Q: The target is mRNA interferase: MVKRGDVYYADLSPVVGSEQGGTRPVLIIQNDIGNRHSPTVIVAAITAKIQKAKLPTHVEAMRKDGFDRDSVILLEQVRTIDKQRLTDKITHLDDELMGKVDHALVISLGLIDL

The starting nanobody, numbered sequentially along its chain, is: QVQLVESGGALVQPGGSLRLSCAASGFTSGSGPMRWYRQAPGKEREWVAGISSGVDTTKYEDSVKGRFTISRDDARNTVYLQMNSLKPEDTAVYYCAKPDPSSFDPRFRYWGQGTQVTVSS

This is the structural model for those sequences.
Amino acid sequence: MVKRGDVYYADLSPVVGSEQGGTRPVLIIQNDIGNRHSPTVIVAAITAKIQKAKLPTHVEAMRKDGFDRDSVILLEQVRTIDKQRLTDKITHLDDELMGKVDHALVISLGLIDL
Amino acid sequence: QVQLVESGGALVQPGGSLRLSCAASGFTSGSGPMRWYRQAPGKEREWVAGISSGVDTTKYEDSVKGRFTISRDDARNTVYLQMNSLKPEDTAVYYCAKPDPSSFDPRFRYWGQGTQVTVSS
């Protein structure tokens, strides 16, 4: 069963424009009641850490957190996908890192002003 | 030529212990992150444990936490999975996998052939 804080590989294609596509890590951000009972999950896309302007919706996630390479979780790239798009689980994020994810989600979804 | 070879799978009784090995060869660099997966008959392959590069951070699936321990011997390029307090639900083919550091794409991961673990009373 998928749980909030799990990281899976998922195929996010097809996409349009600046959407994050391809097979990549995704973070499960949906609550666990939904994870248990829904055929779909809500995810945030993850990309390799590269030279780029940082956004307040970006959370760094490093190899020590269980990733294959140093990565960035993109909380502005939120998507609902069918569970069938998920393949292998990679890791599960600890509570400290999920706290940073939660803060970035609040910003991304406009739940606080700035 | 990159190769991962699992060994140590056996038939054991519930409550027993096994140590699985994953020997890596053909890599040009030393140790990197390694993961154990398992696949029970008729089920999807599932993540069991992972060990990171460099700092040896370990992570476990909840169902095995406290019973399984992943470790590494960099001199032998070998990763181990110590499995204690085995249960019938631990019955599966166990695979090790090494990610391709240049890609997130699963098609570029290296997998072993698997080793069978059977826990039967």
């Amino acid at each position: 069963m998928v749980k909030r804080g799990d990281v899976y590989y998922a195929d996010l294609s097809p996409v349009v424009g600046s959407e994050q596509g391809g097979t990549r890590p995704v973070l499960i951000i949906q609550n666990d009641i939904g994870n248990r009972h829904s055929p779909t999950v809500i995810v945030a896309a993850i990309t390799a850490k590269i030279q780029k302007a940082k956004l307040p919706t970006h959370v760094e996630a490093m190899r020590k957190d269980g990733f294959d390479r140093d990565s960035v979780i993109l909380l502005e790239q939120v998507r609902t996908i069918d569970k069938q798009r998920l393949t292998d689980k990679i890791t599960h994020l600890d509570d400290e890192l999920m706290g940073k994810v939660d803060h970035a989600l609040v910003i991304s979804l406009g739940l606080i002003d700035l | 030529q990159v190769q991962l070879v699992e060994s140590g799978g056996a038939l054991v009784q519930p409550g027993g212990s096994l140590r699985l090995s994953c020997a890596a060869s053909g890599f040009t660099s030393g140790s990197g992150p390694m993961r154990w997966y398992r696949q029970a008959p008729g089920k999807e392959r599932e993540w069991v444990a992972g060990i990171s590069s460099g700092v040896d951070t370990t992570k476990y699936e909840d169902s095995v936490k406290g019973r399984f321990t992943i470790s590494r011997d960099d001199a032998r390029n070998t990763v181990y999975l110590q499995m204690n307090s085995l249960k019938p639900e631990d019955t599966a083919v166990y695979y090790c996998a090494k990610p391709d550091p240049s890609s997130f794409d699963p098609r570029f991961r290296y997998w072993g052939q698997g080793t069978q673990v059977t826990v039967s009373s």

A: All structures and changes in binding here are computed predictions, not measurements.

Q: The binder's Arg35 (CDR1) forms a salt bridge with target Asp68 and hydrogen-bonds to the target backbone at Gly66 and Ile90. In CDR3, Pro101's backbone bonds to target Arg69, which Ser102 grazes. Does the R35K/P101W/S102W variant lose affinity?

A: Yes, predicted affinity falls sharply, and no reliable pose emerges to show which substitution is responsible.

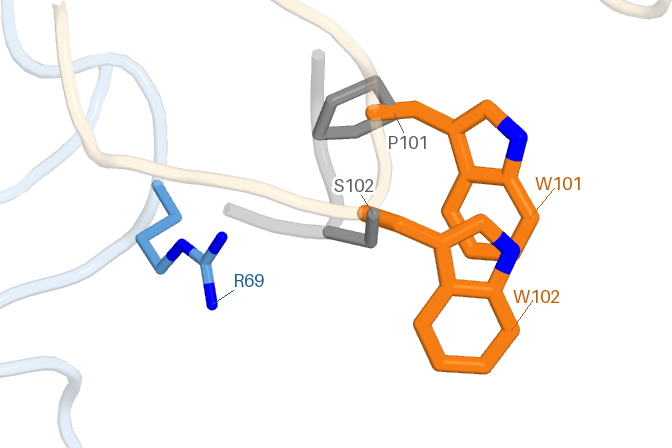
P101W and S102W are overlaid on the earlier pose near target Arg69, with old side chains gray, new ones orange and the target blue. These views use one predicted model apiece and draw its polar contacts as dashes; the discussion ignores those that don't recur across predictions.

Q: P33K/R35I replaces that same arginine and CDR1's Pro33, which brushes target Asp68. Does it retain, exceed or fall short of the working design's binding?

A: It is predicted to fall far short, with no dependable pose. Isoleucine cannot form the salt bridge, which may contribute.

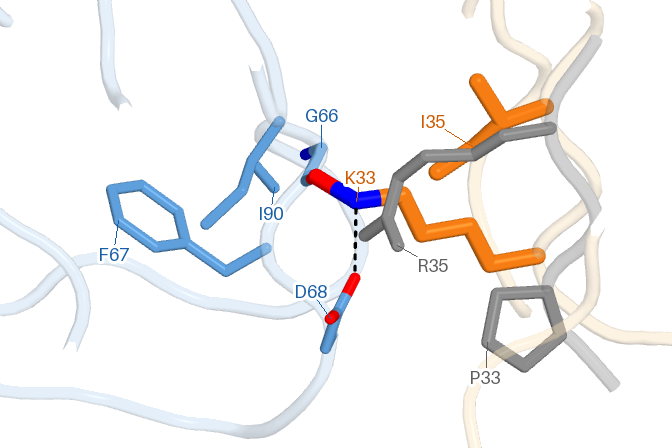
P33K and R35I are shown with target Gly66, Phe67, Asp68 and Ile90.

Q: Besides Arg35, R35Y/T57W/F104W changes Thr57 (CDR2), which grazes target Lys64, and Phe104 (CDR3), which rests against target Tyr9, Pro25, Thr47, Ala48 and Arg69. Is binding preserved?

A: No, predicted binding is greatly reduced, and the pose is uncertain. Lost charge and added bulk are both plausible causes.

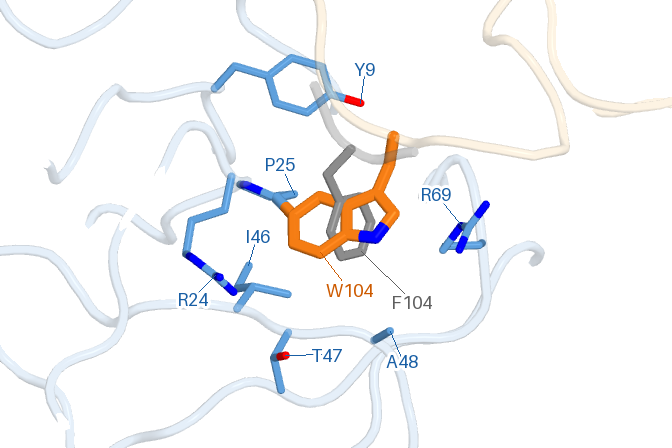
F104W is shown among target Tyr9, Pro25, Thr47, Ala48 and Arg69.

Q: In CDR3, Pro106 lies against target Tyr9 and Thr23, while Arg109 skims target Tyr9 and Asp88. Does P106I/R109N lose affinity?

A: Yes, modelled affinity drops. Ile106 keeps proline's partners and adds target Asp88, while Asn109 only grazes Tyr9. These contacts don't explain the loss.

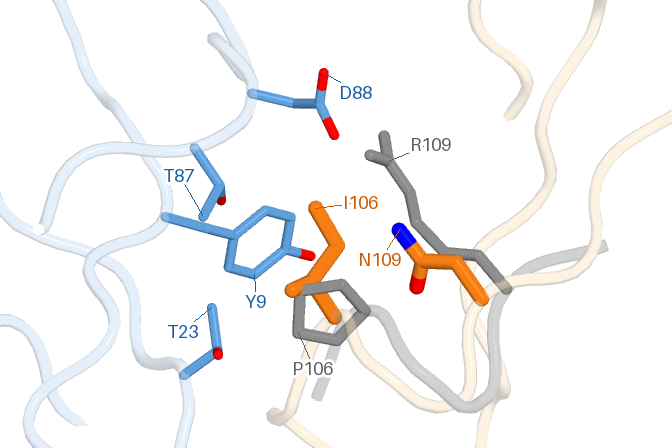
P106I and R109N appear beside target Tyr9, Thr23 and Asp88.

Q: How does P106R/R109K, at the same positions, compare with the working design?

A: Its predicted binding falls short. Both new residues meet target Tyr9, and Arg106 bonds backbone to backbone with target Thr23. However, it sits near target Arg69, suggesting charge repulsion in this pose.

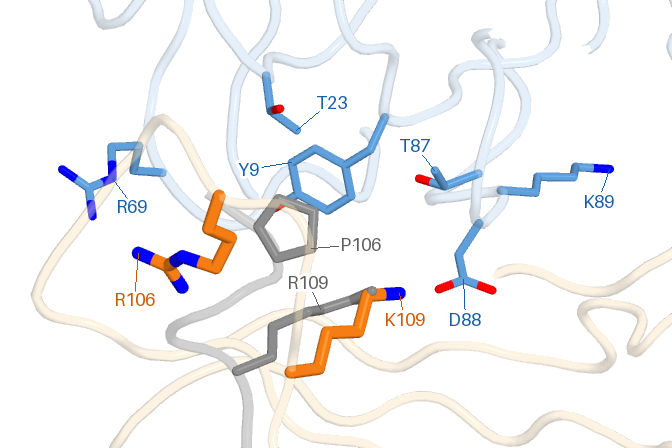
P106R and R109K appear with target Tyr9, Thr23, Arg69 and Asp88.

Q: S31D/F104Y changes CDR1's Ser31, which has no steady partner, and adds a hydroxyl to Phe104 in the patch around target Pro25. Is binding preserved?

A: Preserved and improved, the prediction says, so this becomes the working design. Asp31 grazes target Arg63, which gains a hydrogen bond from binder Ser53, while Tyr104 rests only on target Arg69 here. Charge attraction near Arg63 may help, but neither substitution is isolated.

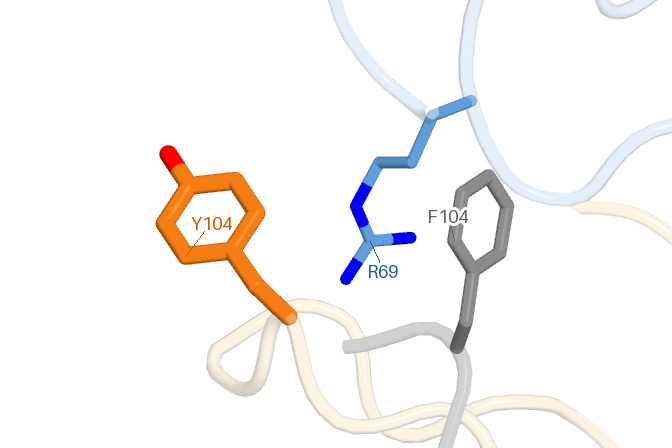
F104Y is shown by target Arg69, with the old binder overlaid on the new pose.

Q: In CDR3, Phe108 has no lasting contact, while Arg109 now leans on target Tyr9 and pairs with target Asp88. Does F108L/R109Q lose affinity?

A: No, it gains predicted affinity, and both substitutions carry forward. Leu108 remains unengaged and Gln109 gives up the salt bridge, but binder Arg35 gains a hydrogen bond to target Tyr9. The benefit may be indirect, through how the loop settles.

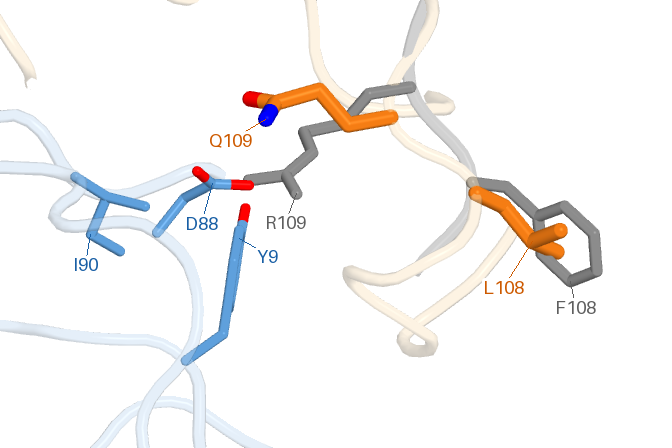
F108L and R109Q are shown with target Tyr9, Asp88 and Ile90.

Q: R35L/P101T/P106T replaces the binder's Arg35, with its polar network, and the prolines contacting target Arg69, Tyr9 and Thr23. Does it match, beat or trail the working design?

A: It trails far behind in computed binding. Thr101 reaches target Tyr9 and Asp68, but Thr106 disengages and Leu35 merely brushes target Lys89 and Ile90. Losing arginine's polar bonds probably outweighs the gains.

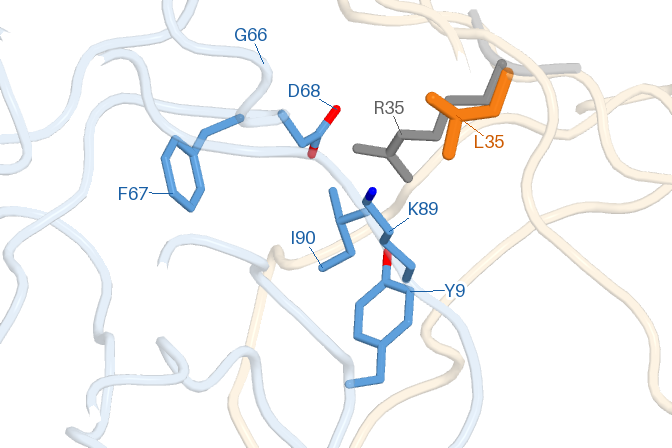
R35L appears with target Tyr9, Gly66, Asp68, Lys89 and Ile90.

Q: R35A/P106A trims the binder side chains facing target Asp68 and Thr23, respectively. Is binding preserved?

A: No, it is predicted to be much weaker, without a trustworthy pose. Alanine presumably cannot replace arginine's reach or charge.

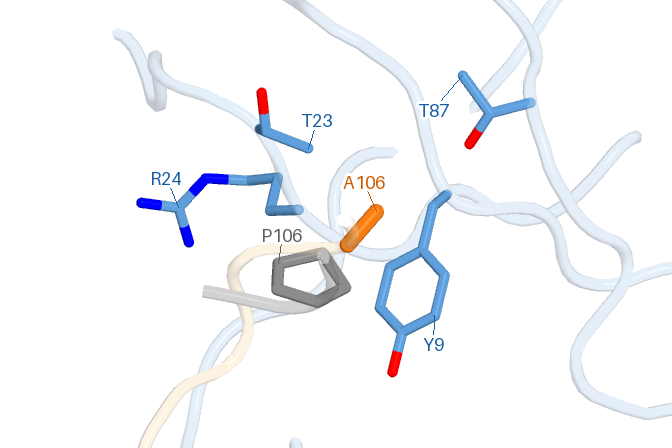
P106A is shown near target Tyr9 and Thr23.

Q: Gly32 (CDR1) lightly touches target Arg63, and Ser52 (CDR2) sits against target Lys64. Does G32W/S52W lose affinity?

A: Yes, a large loss is predicted. Trp32 still only grazes Arg63, while Trp52 hydrogen-bonds to the target backbone at Gly66 and Phe67. The contacts don't explain it, though bulky rings might strain these loops.

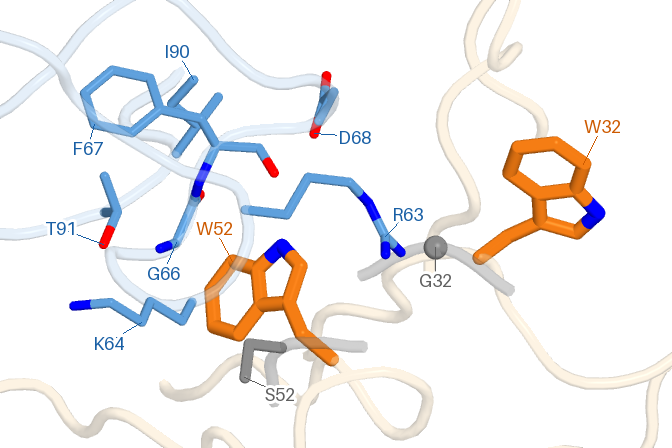
G32W and S52W appear with target Arg63, Lys64, Gly66 and Phe67.

Q: Binder Tyr104 now meets target Ala48 and Arg69, and Gln109 skims target Tyr9 and Asp88. Does Y104W/Q109F retain, exceed or fall short of current binding?

A: It falls far short in the prediction. Trp104 covers more of the target and Phe109 meets target Tyr9, but binder Arg35 loses its bond to that tyrosine. More aromatic surface apparently doesn't ensure a better fit.

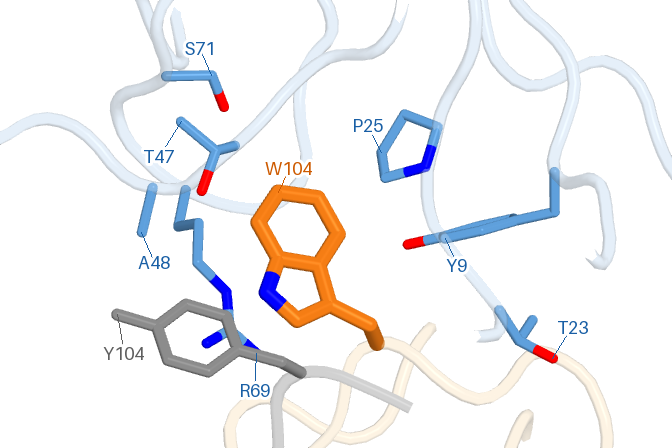
Y104W is shown among target Tyr9, Pro25, Thr47, Ala48 and Arg69.

Q: D31S/Y104F restores the binder's original residues where Asp31 grazes target Arg63 and Tyr104 meets target Ala48 and Arg69. Is binding preserved?

A: No, modelled binding drops steeply. Ser31 disengages, although Phe104 adds contact with target Pro25 and Thr47. This supports the aspartate and tyrosine together, without separating their effects.

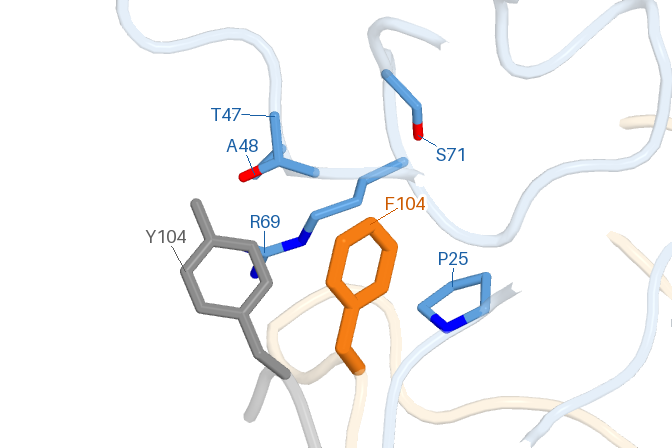
Y104F appears with target Pro25, Thr47, Ala48 and Arg69.

Q: D31W/R35S/S53Q replaces the binder's salt-bridging Arg35, along with Asp31 and CDR2's Ser53, which respectively graze and hydrogen-bond to target Arg63. Is affinity lost?

A: Yes, predicted affinity plunges, and no pose is convincing. Disturbing both polar sites is a likely cause.

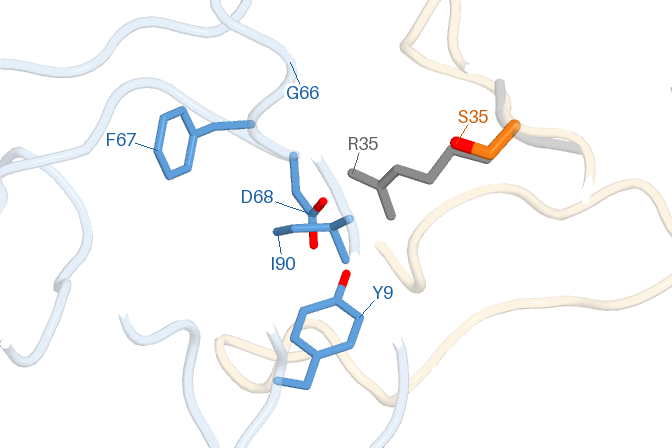
R35S is overlaid on the earlier pose near target Tyr9, Gly66, Asp68 and Ile90.

Q: R35Y/S103F/P106N changes Arg35 again, plus CDR3's Ser103, which brushes target Arg69, and Pro106, against target Tyr9 and Thr23. How does it compare?

A: Expected binding falls far short, with no reliable placement. Tyrosine can hydrogen-bond but lacks the positive charge that target Asp68 seems to favor.

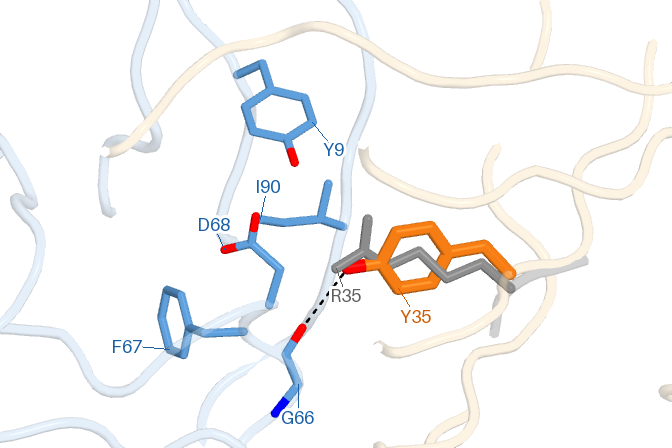
R35Y is shown with target Tyr9, Gly66, Asp68 and Ile90.

Q: P99G/S103Y/P106R alters those same CDR3 positions and Pro99, which rests on target Asp68. Is binding preserved?

A: Preserved and improved in the prediction, making this the working design. Gly99 only grazes Asp68, and neither Tyr103 nor Arg106 holds a steady contact. Instead, binder Arg107 meets target Tyr9, while binder Thr57 and Lys59 bond to the target backbone at Lys64 and Asp65. Removing prolines may let CDR3 resettle, sparing Arg106 its earlier approach to target Arg69.

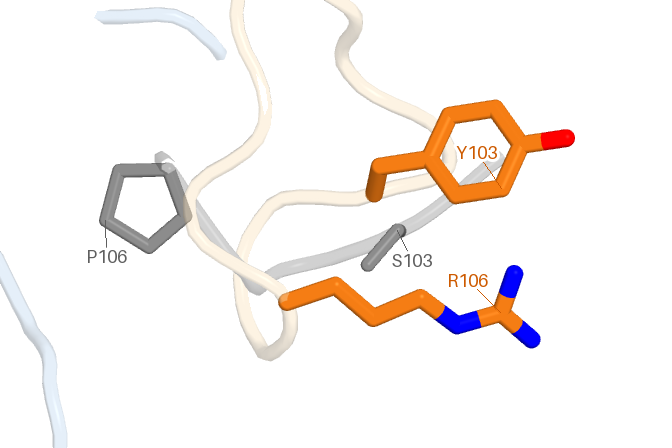
S103Y and P106R are shown with the old binder overlaid on the new pose and no target residue close enough to draw.

Q: Binder Ser53 now just brushes target Arg63, and Arg107 lies against target Tyr9 and Thr23. Does S53G/R107G lose affinity?

A: No, predicted affinity is about the same, and the working design stays. Both glycines make only faint contact, but binder Tyr104 gains a hydrogen bond to target Ser71 and contact with target Asp68, perhaps compensating.

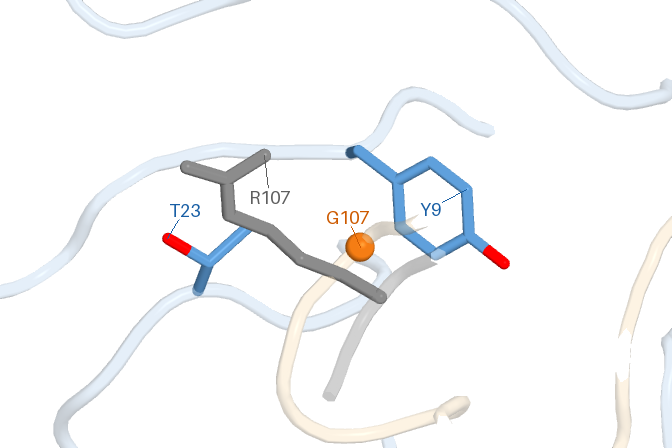
R107G appears beside target Tyr9 and Thr23.

Q: S53G/Q109R pairs that serine substitution with replacing Gln109, now against target Tyr9. Does it retain, exceed or fall short of the working design's binding?

A: It is predicted to fall short. Arg109 finds no steady partner, binder Arg107 leaves target Tyr9, and the bonds to the target backbone at Lys64 and Asp65 disappear. Since S53G was tolerated alongside R107G, Q109R is the likelier cause.

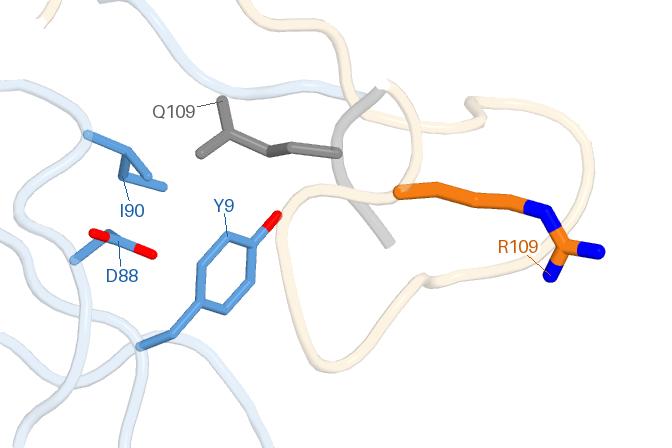
Q109R is shown with target Tyr9, Asp88 and Ile90.

Q: Which design is best overall?

A: The one carrying S31D, P99G, S103Y, F104Y, P106R, F108L and R109Q, predicted to bind far better than the start, in a confident pose: QVQLVESGGALVQPGGSLRLSCAASGFTSGDGPMRWYRQAPGKEREWVAGISSGVDTTKYEDSVKGRFTISRDDARNTVYLQMNSLKPEDTAVYYCAKGDPSYYDRRLQYWGQGTQVTVSS

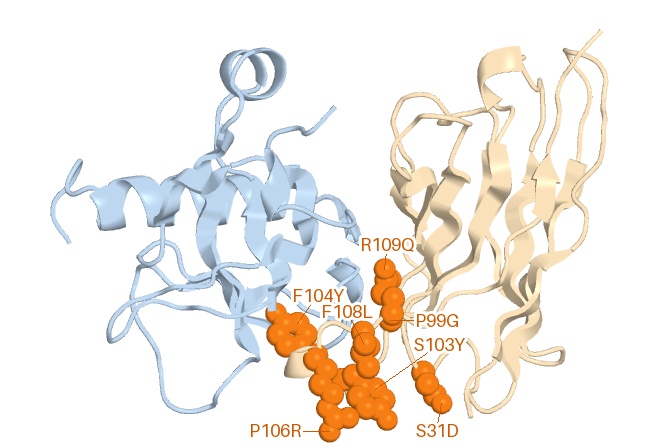
The final complex shows the target pale blue, the binder pale orange and side chains differing from the start as orange spheres.

Q: What does this target want from a binder?

A: The predictions favor arginine at binder position 35, whose long, charged side chain reaches target Asp68 and the nearby backbone. Every variant replacing it fares far worse, even with lysine, though none changes it alone.

The binder's framework also carries the modelled interface. Aromatic Tyr37, Trp47 and Trp111 cover target residues Asp88 to Ile90, Arg45 pairs with target Asp88, and acidic Glu61 and Asp62 engage the target's Lys3 and Lys89 patch. No variant tests these positions.

In the binder's loops, the predictions favor Asp31 with Tyr104, Leu108 with Gln109, and Gly99 with Tyr103 and Arg106, each as a group. Polar Thr57 and Lys59 supply hydrogen bonds to the target backbone. The predictions disfavor paired tryptophans at 32 and 52, Trp104 with Phe109, and probably a positive charge crowding target Arg69. Extra contact alone is a poor guide to predicted affinity here.